The starting design is a 63-residue minibinder, two helices and a short tail, set against the lipid A acyltransferase PagP of Enterobacteriaceae.

Target sequence: MTVFQKLGVIFIFLAPLVSNTATAAKLLDHIDAGYTTLRDNVVETWDNPQHYDLYVPVITWHARYAYDHDKAKSYNERPWGAGFGQSRWDDKGNWHSLYLMAFKDSFNKWEPIAGYGWEATWRPLEDDKFHAGLGYTVGVTARDNWHYIPVPVLLPMASIGYGPANFQMTYIPGTYGNGNVYFAWLRFQF

Starting design: DEESEAFDRETIRELTVLRDRLAEVRRNGGDAEEEDRIAREMLDVLADYLFFVYAEFYSNNFI

This is the structural model for those sequences.
């Protein structure tokens, strides 16, 4: 099936759920609450940043359990580029960011990405310098092999850091021979 | 590919069964609790399928 046919399946079976049910009302309420929360976090980070960040891509790793060995070796796993962002630590000590990055993808072509990142942050040591985070990023990216058509992304994110220096990563899910890619960068807070 | 098509068929099969159950409950006078339970099951299947469609589309272009 094509992507459009698969989206058609979703609409066909969603239709009986959205008409005159308590479930439809609950779904719409959750979507609205989620959108409102995201919008407010984006606006707060845009209007009231505490810091600026430099992003430096360092690793792309195509998971060998999901690729032919020779095929995985053929891809670019040494990205380069740069990114910049605004960030803040909220009252709970959690991390919020708005970022823009451009980096060399698996085919050594430029991939721009812009988005919002959030991590729940854990500080196990008394001096508060070491921190680890787990969260997500939502944004828009475009690639040469899609003719730079913008595509939304929602990806998991994790980091470890010491003071202003952070090692941060994401996992791009997929199928055999497609996706299942780990992408990591250094992030320096100013 | 064959694995993708198998997932498509299984998803459609599951959704068809749930849709038919929902329609039957509605014809039999309606039971809001049972309707909500069936609707939640259908939403769970739809969410999994949407994630699969997104991952397949996105991953067709390596990073």
């Amino acid at each position: 099936m094509t992507v459009f046919q698969k989206l058609g399946v979703i609409f066909i079976f969603l239709a009986p759920l959205v008409s005159n049910t308590a479930t439809a009302a609950k779904l719409l309420d959750h979507i609205d609450a989620g959108y409102t929360t995201l919008r407010d976090n984006v606006v707060e980070t845009w209007d009231n940043p505490q810091h600026y960040d430099l992003y430096v891509p360092v690793i792309t790793w195509h998971a060998r359990y999901a690729y032919d060995h020779d095929k995985a070796k053929s891809y670019n796993e040494r990205p380069w580029g740069a990114g910049f962002g605004q960030s803040r630590w909220d009252d709970k000590g959690n991390w919020h960011s708005l970022y823009l990055m451009a980096f060399k993808d698996s085919f050594n072509k430029w991939e721009p990405i812009a988005g919002y990142g959030w991590e729940a942050t854990w500080r196990p040591l008394e001096d508060d310098k070491f921190h680890a985070g787990l969260g997500y990023t939502v944004g828009v990216t475009a690639r040469d092999n899609w003719h730079y058509i913008p595509v939304p992304v929602l990806l998991p994110m994790a980091s470890i850091g010491y003071g202003p220096a952070n090692f941060q990563m994401t996992y791009i899910p997929g199928t055999y021979g497609n996706g299942n890619v780990y992408f990591a960068w250094l992030r320096f807070q100013f | 590919d064959e694995e993708s098509e198998a997932f498509d068929r299984e998803t459609i099969r599951e959704l068809t069964v749930l849709r038919d159950r929902l329609a039957e409950v509605r014809r039999n006078g309606g039971d809001a609790e049972e309707e909500d339970r069936i609707a939640r099951e259908m939403l769970d299947v739809l969410a999994d399928y949407l994630f699969f469609v997104y991952a397949e589309f996105y991953s067709n272009n390596f990073i």

Every structure and binding outcome here is a computed prediction, and none has been measured in an assay.

The binder's first helix runs along a target helix, with binder D8 forming a salt bridge to target K6 and binder L15 resting on target F13. The second helix lays L46, Y49 and L50 against target I10, then brings F57 and Y58 to the target's strands. The tail reaches the target loops around R143. Each step modifies the best design so far, the incumbent.

Step 1. With D36L, the design likely ranks below the incumbent as a binder. D36, in the second helix, only grazes target A22 and T23, and the leucine variant cannot be placed reliably on the target. This edge of the interface may prefer a polar side chain, but such faint contacts explain little. D36 stays.

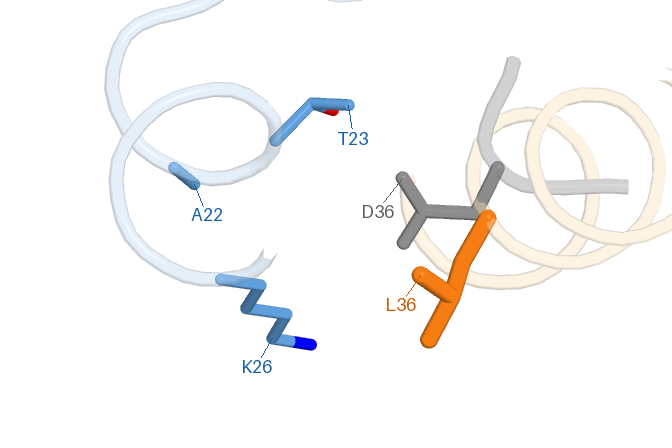
D36L beside target A22, T23 and K26, with the old side chain in gray, the new one in orange and target residues in blue. Throughout, dashed lines are the polar contacts of just the one model drawn; the discussion ignores those that don't recur across predictions.

Step 2. If N61H is introduced, binding is predicted to stay about the same. At the end of the second helix, N61 makes a backbone hydrogen bond to target R143. Histidine keeps that bond and leans its ring on target W146, but the added contact brings no clear benefit. The incumbent stands.

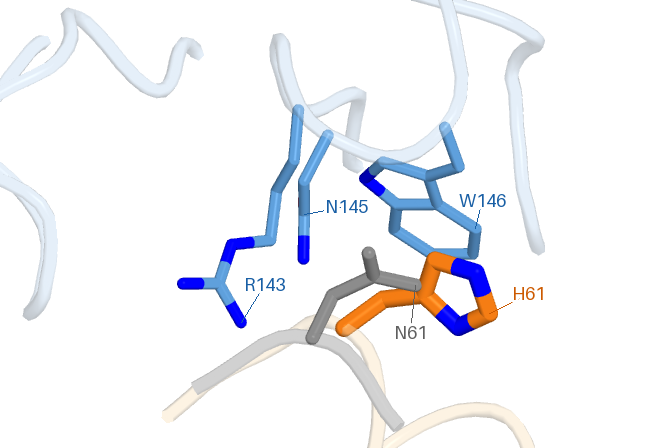
N61H with target R143, N145 and W146.

Step 3. What E24A does to predicted binding is leave it as is. Neither glutamate nor alanine at this first-helix position makes lasting contact with the target, so removing the charge probably changes little at the interface. E24 is retained.

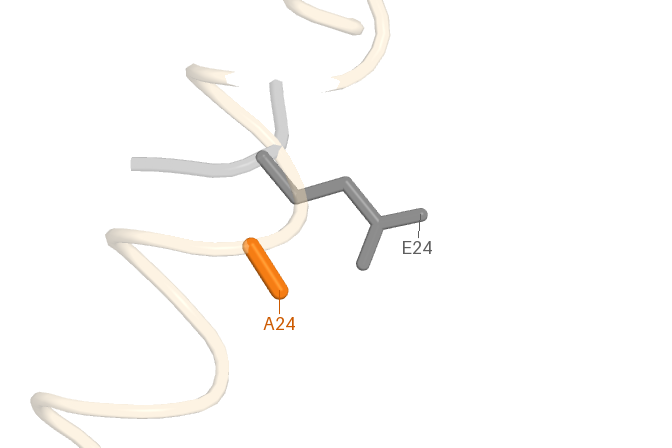
E24A, with no target residue near enough to draw.

Step 4. With A55V, the binder likely ranks above the incumbent. A55, in the second helix, just brushes target P173, whereas valine settles against target G174. Glycine has no side chain, and valine's extra methyl groups plausibly fill the space over its backbone. Binder Y58 also gains a hydrogen bond to the backbone of target P152, and binder F62 meets target W146. A55V is carried forward.

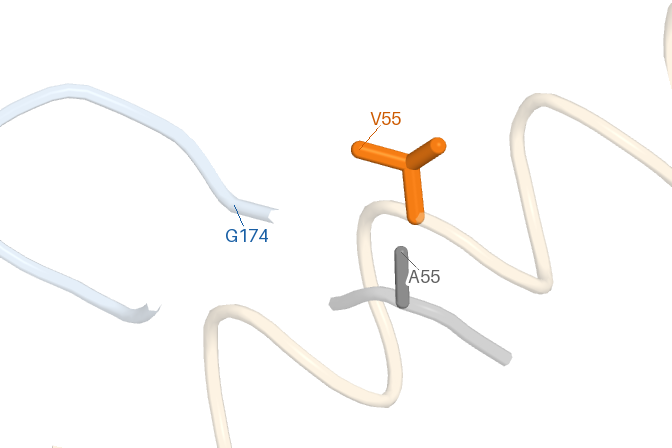
A55V next to target G174.

Step 5. If S59W is introduced, binding is expected to weaken sharply. S59, late in the second helix, hydrogen-bonds to the backbone of target T175 and sits against target N178. With tryptophan, no dependable bound arrangement emerges. The likely reason is that the hydroxyl is lost and a large ring has too little room against this loop. Serine stays.

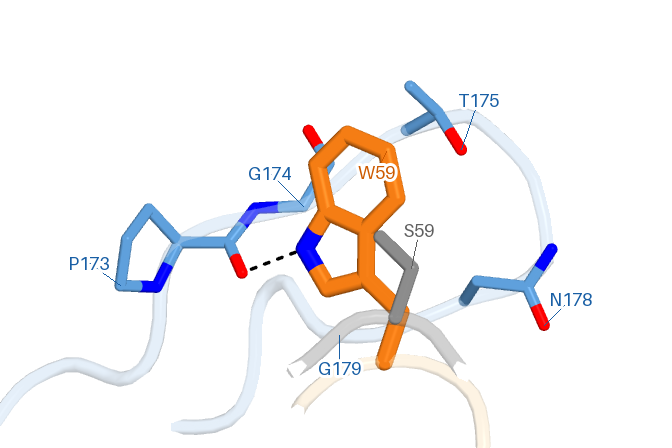
S59W among target P173, G174, T175, N178 and G179.

Step 6. What N61V does to modelled binding is strengthen it. In the incumbent, N61 touches target W146 and bonds through its backbone to target R143. Valine preserves both interactions and also reaches target V151. Elsewhere, binder F57 and Y58 gain contact with target P152 and P173 respectively, and binder N60 makes a backbone hydrogen bond to target W146, while binder F62 loses touch with that tryptophan.

Histidine reached W146 without benefit, though in an earlier design, which suggests that the gain comes from a compact, nonpolar fit extending to V151. N61V joins the incumbent.

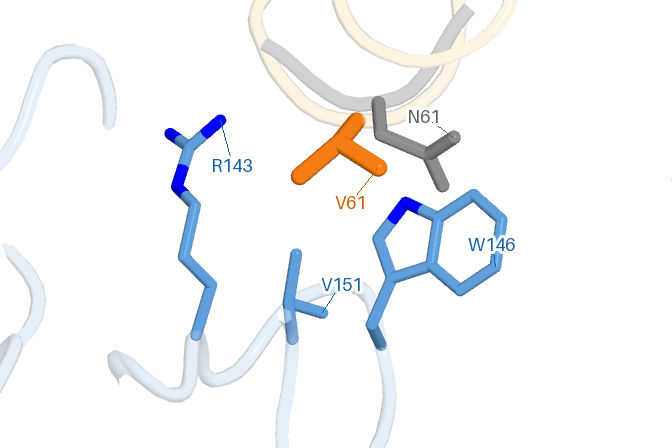
N61V with target R143, W146 and V151.

Step 7. With E35N and I63S together, the binder likely ranks alongside the incumbent. Position 35, in the second helix, skims target T21 before and after. In the tail, I63 lies against target Y75 and F107, while serine sits by target N178. Binder S59 picks up a hydrogen bond to the backbone of target T175, and binder N60 loses its bond to target W146. These changes may offset one another. Neither substitution is kept.

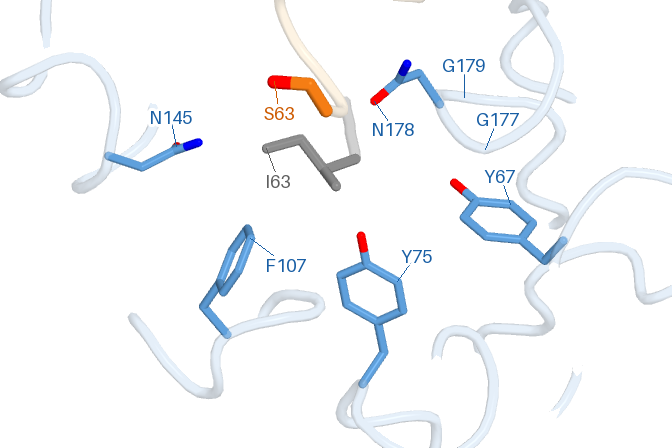
I63S amid target residues including Y75, F107 and N178.

Step 8. If R26V and I63N are introduced, binding is predicted to improve. R26, in the first helix, hydrogen-bonds to the backbone of target P16 and S19, whereas valine has no persistent partner. At binder position 63, packing against target Y75 and F107 gives way to glancing contact with those rings and with target N145 and N178.

The rest of the interface adjusts. Binder L43 reaches target A24, binder S59 bonds to the backbone of target T175, and binder V61 adds a backbone hydrogen bond to target W146. Binder D36 loses a bond to the backbone of target T23, and binder M42 and L46 come away from target F13. Since both substituted positions give up contacts, the benefit may lie in this reseating, and neither substitution can be credited alone. Both are carried forward.

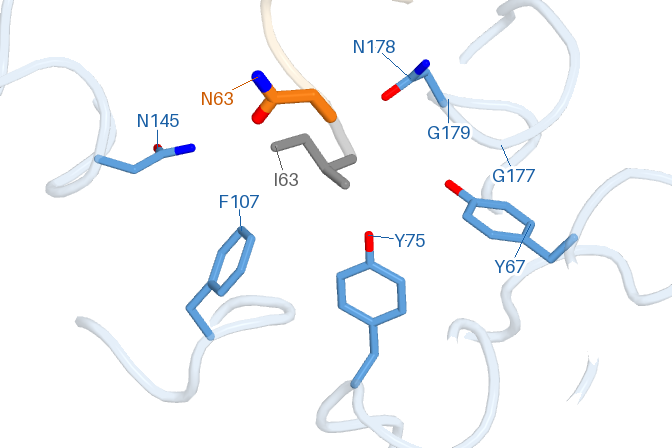
I63N amid target residues including Y75, F107, N145 and N178.

Step 9. F52M leaves computed binding much as it is. F52, in the second helix, makes only marginal contact with target K6, and methionine makes none that lasts. Binder V53 gains contact with target L7, and binder E56 with target V3, to no net effect. The ring appears dispensable, but the incumbent is unchanged.

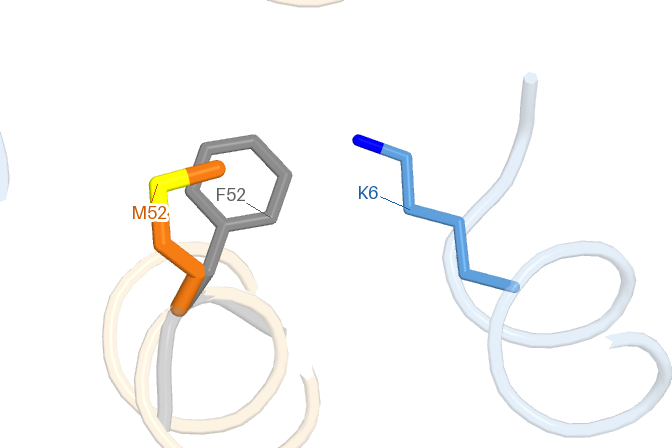
F52M near target K6.

Step 10. With N63T, the binder likely ranks level with the incumbent. Threonine replaces the terminal asparagine's light contacts with a backbone hydrogen bond to target Y75. Binder V61 meanwhile trades its hydrogen bond to target W146 for packing against it. A bond at a chain end, which is often mobile, may be worth little. N63 stays.

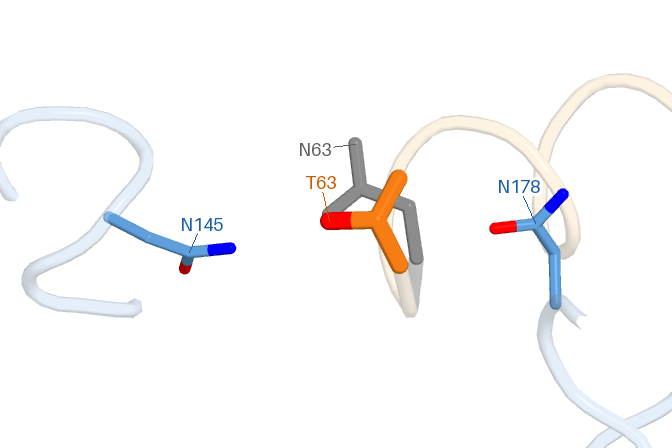
N63T beside target N145 and N178.

Step 11. If R40T is introduced, binding is expected to hold about steady. R40, in the second helix, rests on target T23, which the shorter threonine scarcely reaches. The arginine has no salt bridge with the target to lose, and its packing seems to contribute little. The substitution is not adopted.

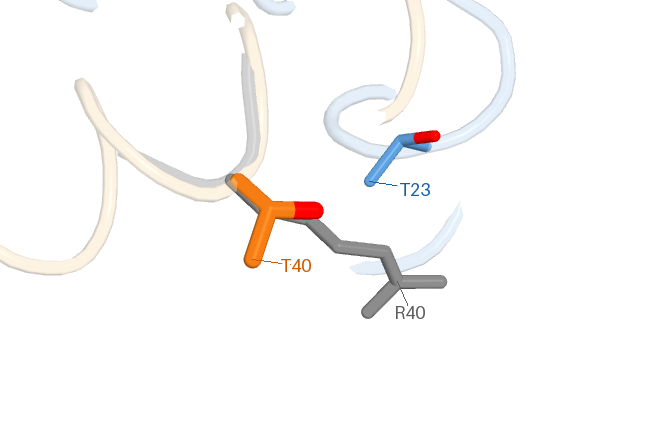
R40T next to target T23.

Step 12. What L15Y and F62Y together do to predicted binding is weaken it greatly. Binder L15 sits against target F13. Binder F62 lies on target R143 and I172 and shares a backbone-to-backbone hydrogen bond with target G179. The variant has no trustworthy placement. Tyrosine adds bulk at 15 and a hydroxyl needing a partner at both positions, so either site or both could be responsible. The pair is dropped.

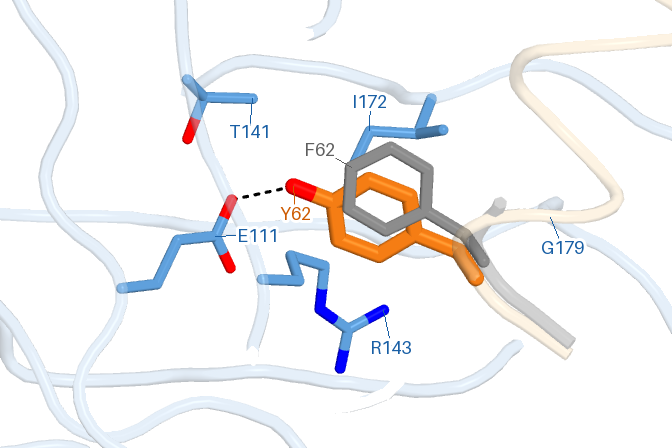
F62Y among target E111, T141, R143, I172 and G179.

Step 13. With L50H, the binder likely ranks below the incumbent. Both side chains contact target I10 from the second helix, but a polar imidazole is probably a poorer match for isoleucine than leucine is. Binder Y58 also loses its packing against target L155 and I172. Contacts near the tail rearrange, with binder N63 now against target N178, evidently without compensating. L50 stays.

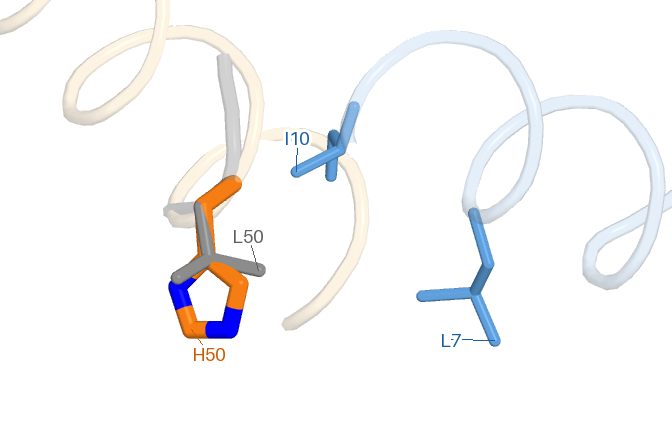
L50H with target L7 and I10.

Step 14. If L15P and M42L are introduced, modelled binding falls steeply. In the incumbent, L15 and M42 meet target F13 and L17 respectively, and the variant yields no credible complex. Proline lacks the amide hydrogen a helix needs and may distort the first helix, while leucine branches where methionine is slender and flexible. Proline is the likelier cause, but the pairing leaves that unproven. Neither is kept.

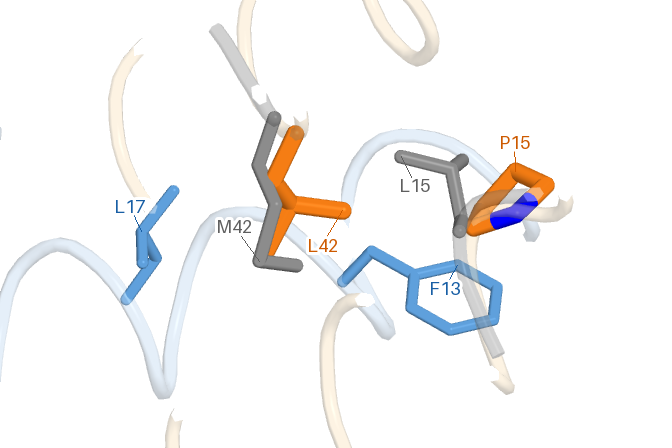
M42L and L15P by target F13 and L17, with the variant laid onto the earlier design's pose.

Step 15. What A39D does to predicted binding is weaken it severely. A39, in the second helix, fits closely against target T21 and T23. Aspartate contacts target L17 instead. Binder R40 and L43 lose target T23 and A24 respectively, although binder L46 regains target F13. A larger, charged group probably cannot occupy this close spot without shedding water and displacing its neighbours. A39 stays.

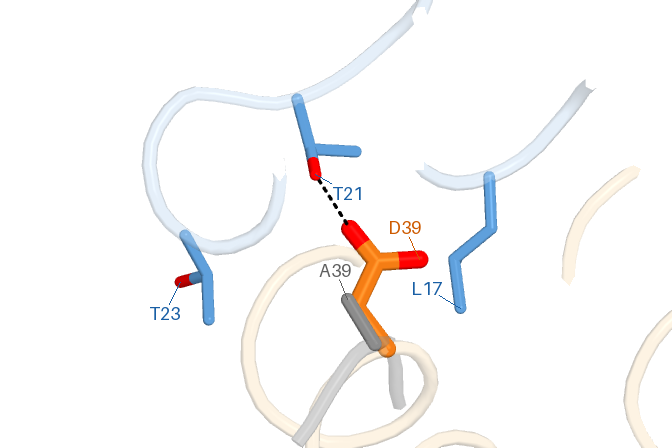
A39D with target L17, T21 and T23.

The best design overall is the incumbent from step 8, carrying R26V, A55V, N61V and I63N. It is predicted to bind far better than the starting design, and its interface is modelled with confidence.

Final design: DEESEAFDRETIRELTVLRDRLAEVVRNGGDAEEEDRIAREMLDVLADYLFFVYVEFYSNVFN

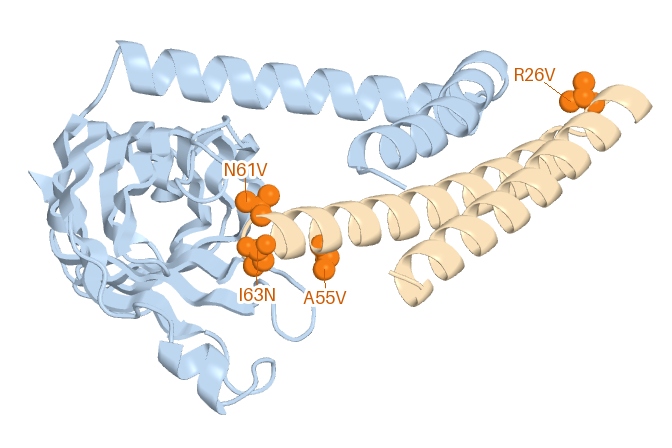
The whole final complex, with the target in pale blue, the binder in pale orange and side chains that differ from the start as orange spheres.

For this target, the predictions favor a largely nonpolar face with polar groups at specific points. Binder I12, L15, M42, L43, L46, Y49 and L50 cover the target's helical surface from V9 to L17, with leucine preferred over histidine at 50. Acidic binder D8 and E56 pair with target K6, and aromatic binder Y54, F57, Y58 and F62 engage the strands and adjoining loops. Most of these positions were never varied, so their roles rest on modelled contacts alone.

The clearest predicted gains come from compact hydrophobic side chains, with valine at binder 55 against target G174 and valine at binder 61 beside target V151. Small residues are favored where the chains approach closely, namely alanine at binder 39 and a hydrogen-bonding serine at 59. Binder positions 24, 35, 40, 52 and 63 appear tolerant of the changes tried, and V26 with N63 is supported only as a pair. The predictions argue against aspartate at 39, a bulky ring at 59 and leucine at 36, where the final design's aspartate hydrogen-bonds to target T23. They also disfavor tyrosines at 15 and 62 together, and a helix-breaking proline at 15 combined with leucine at 42.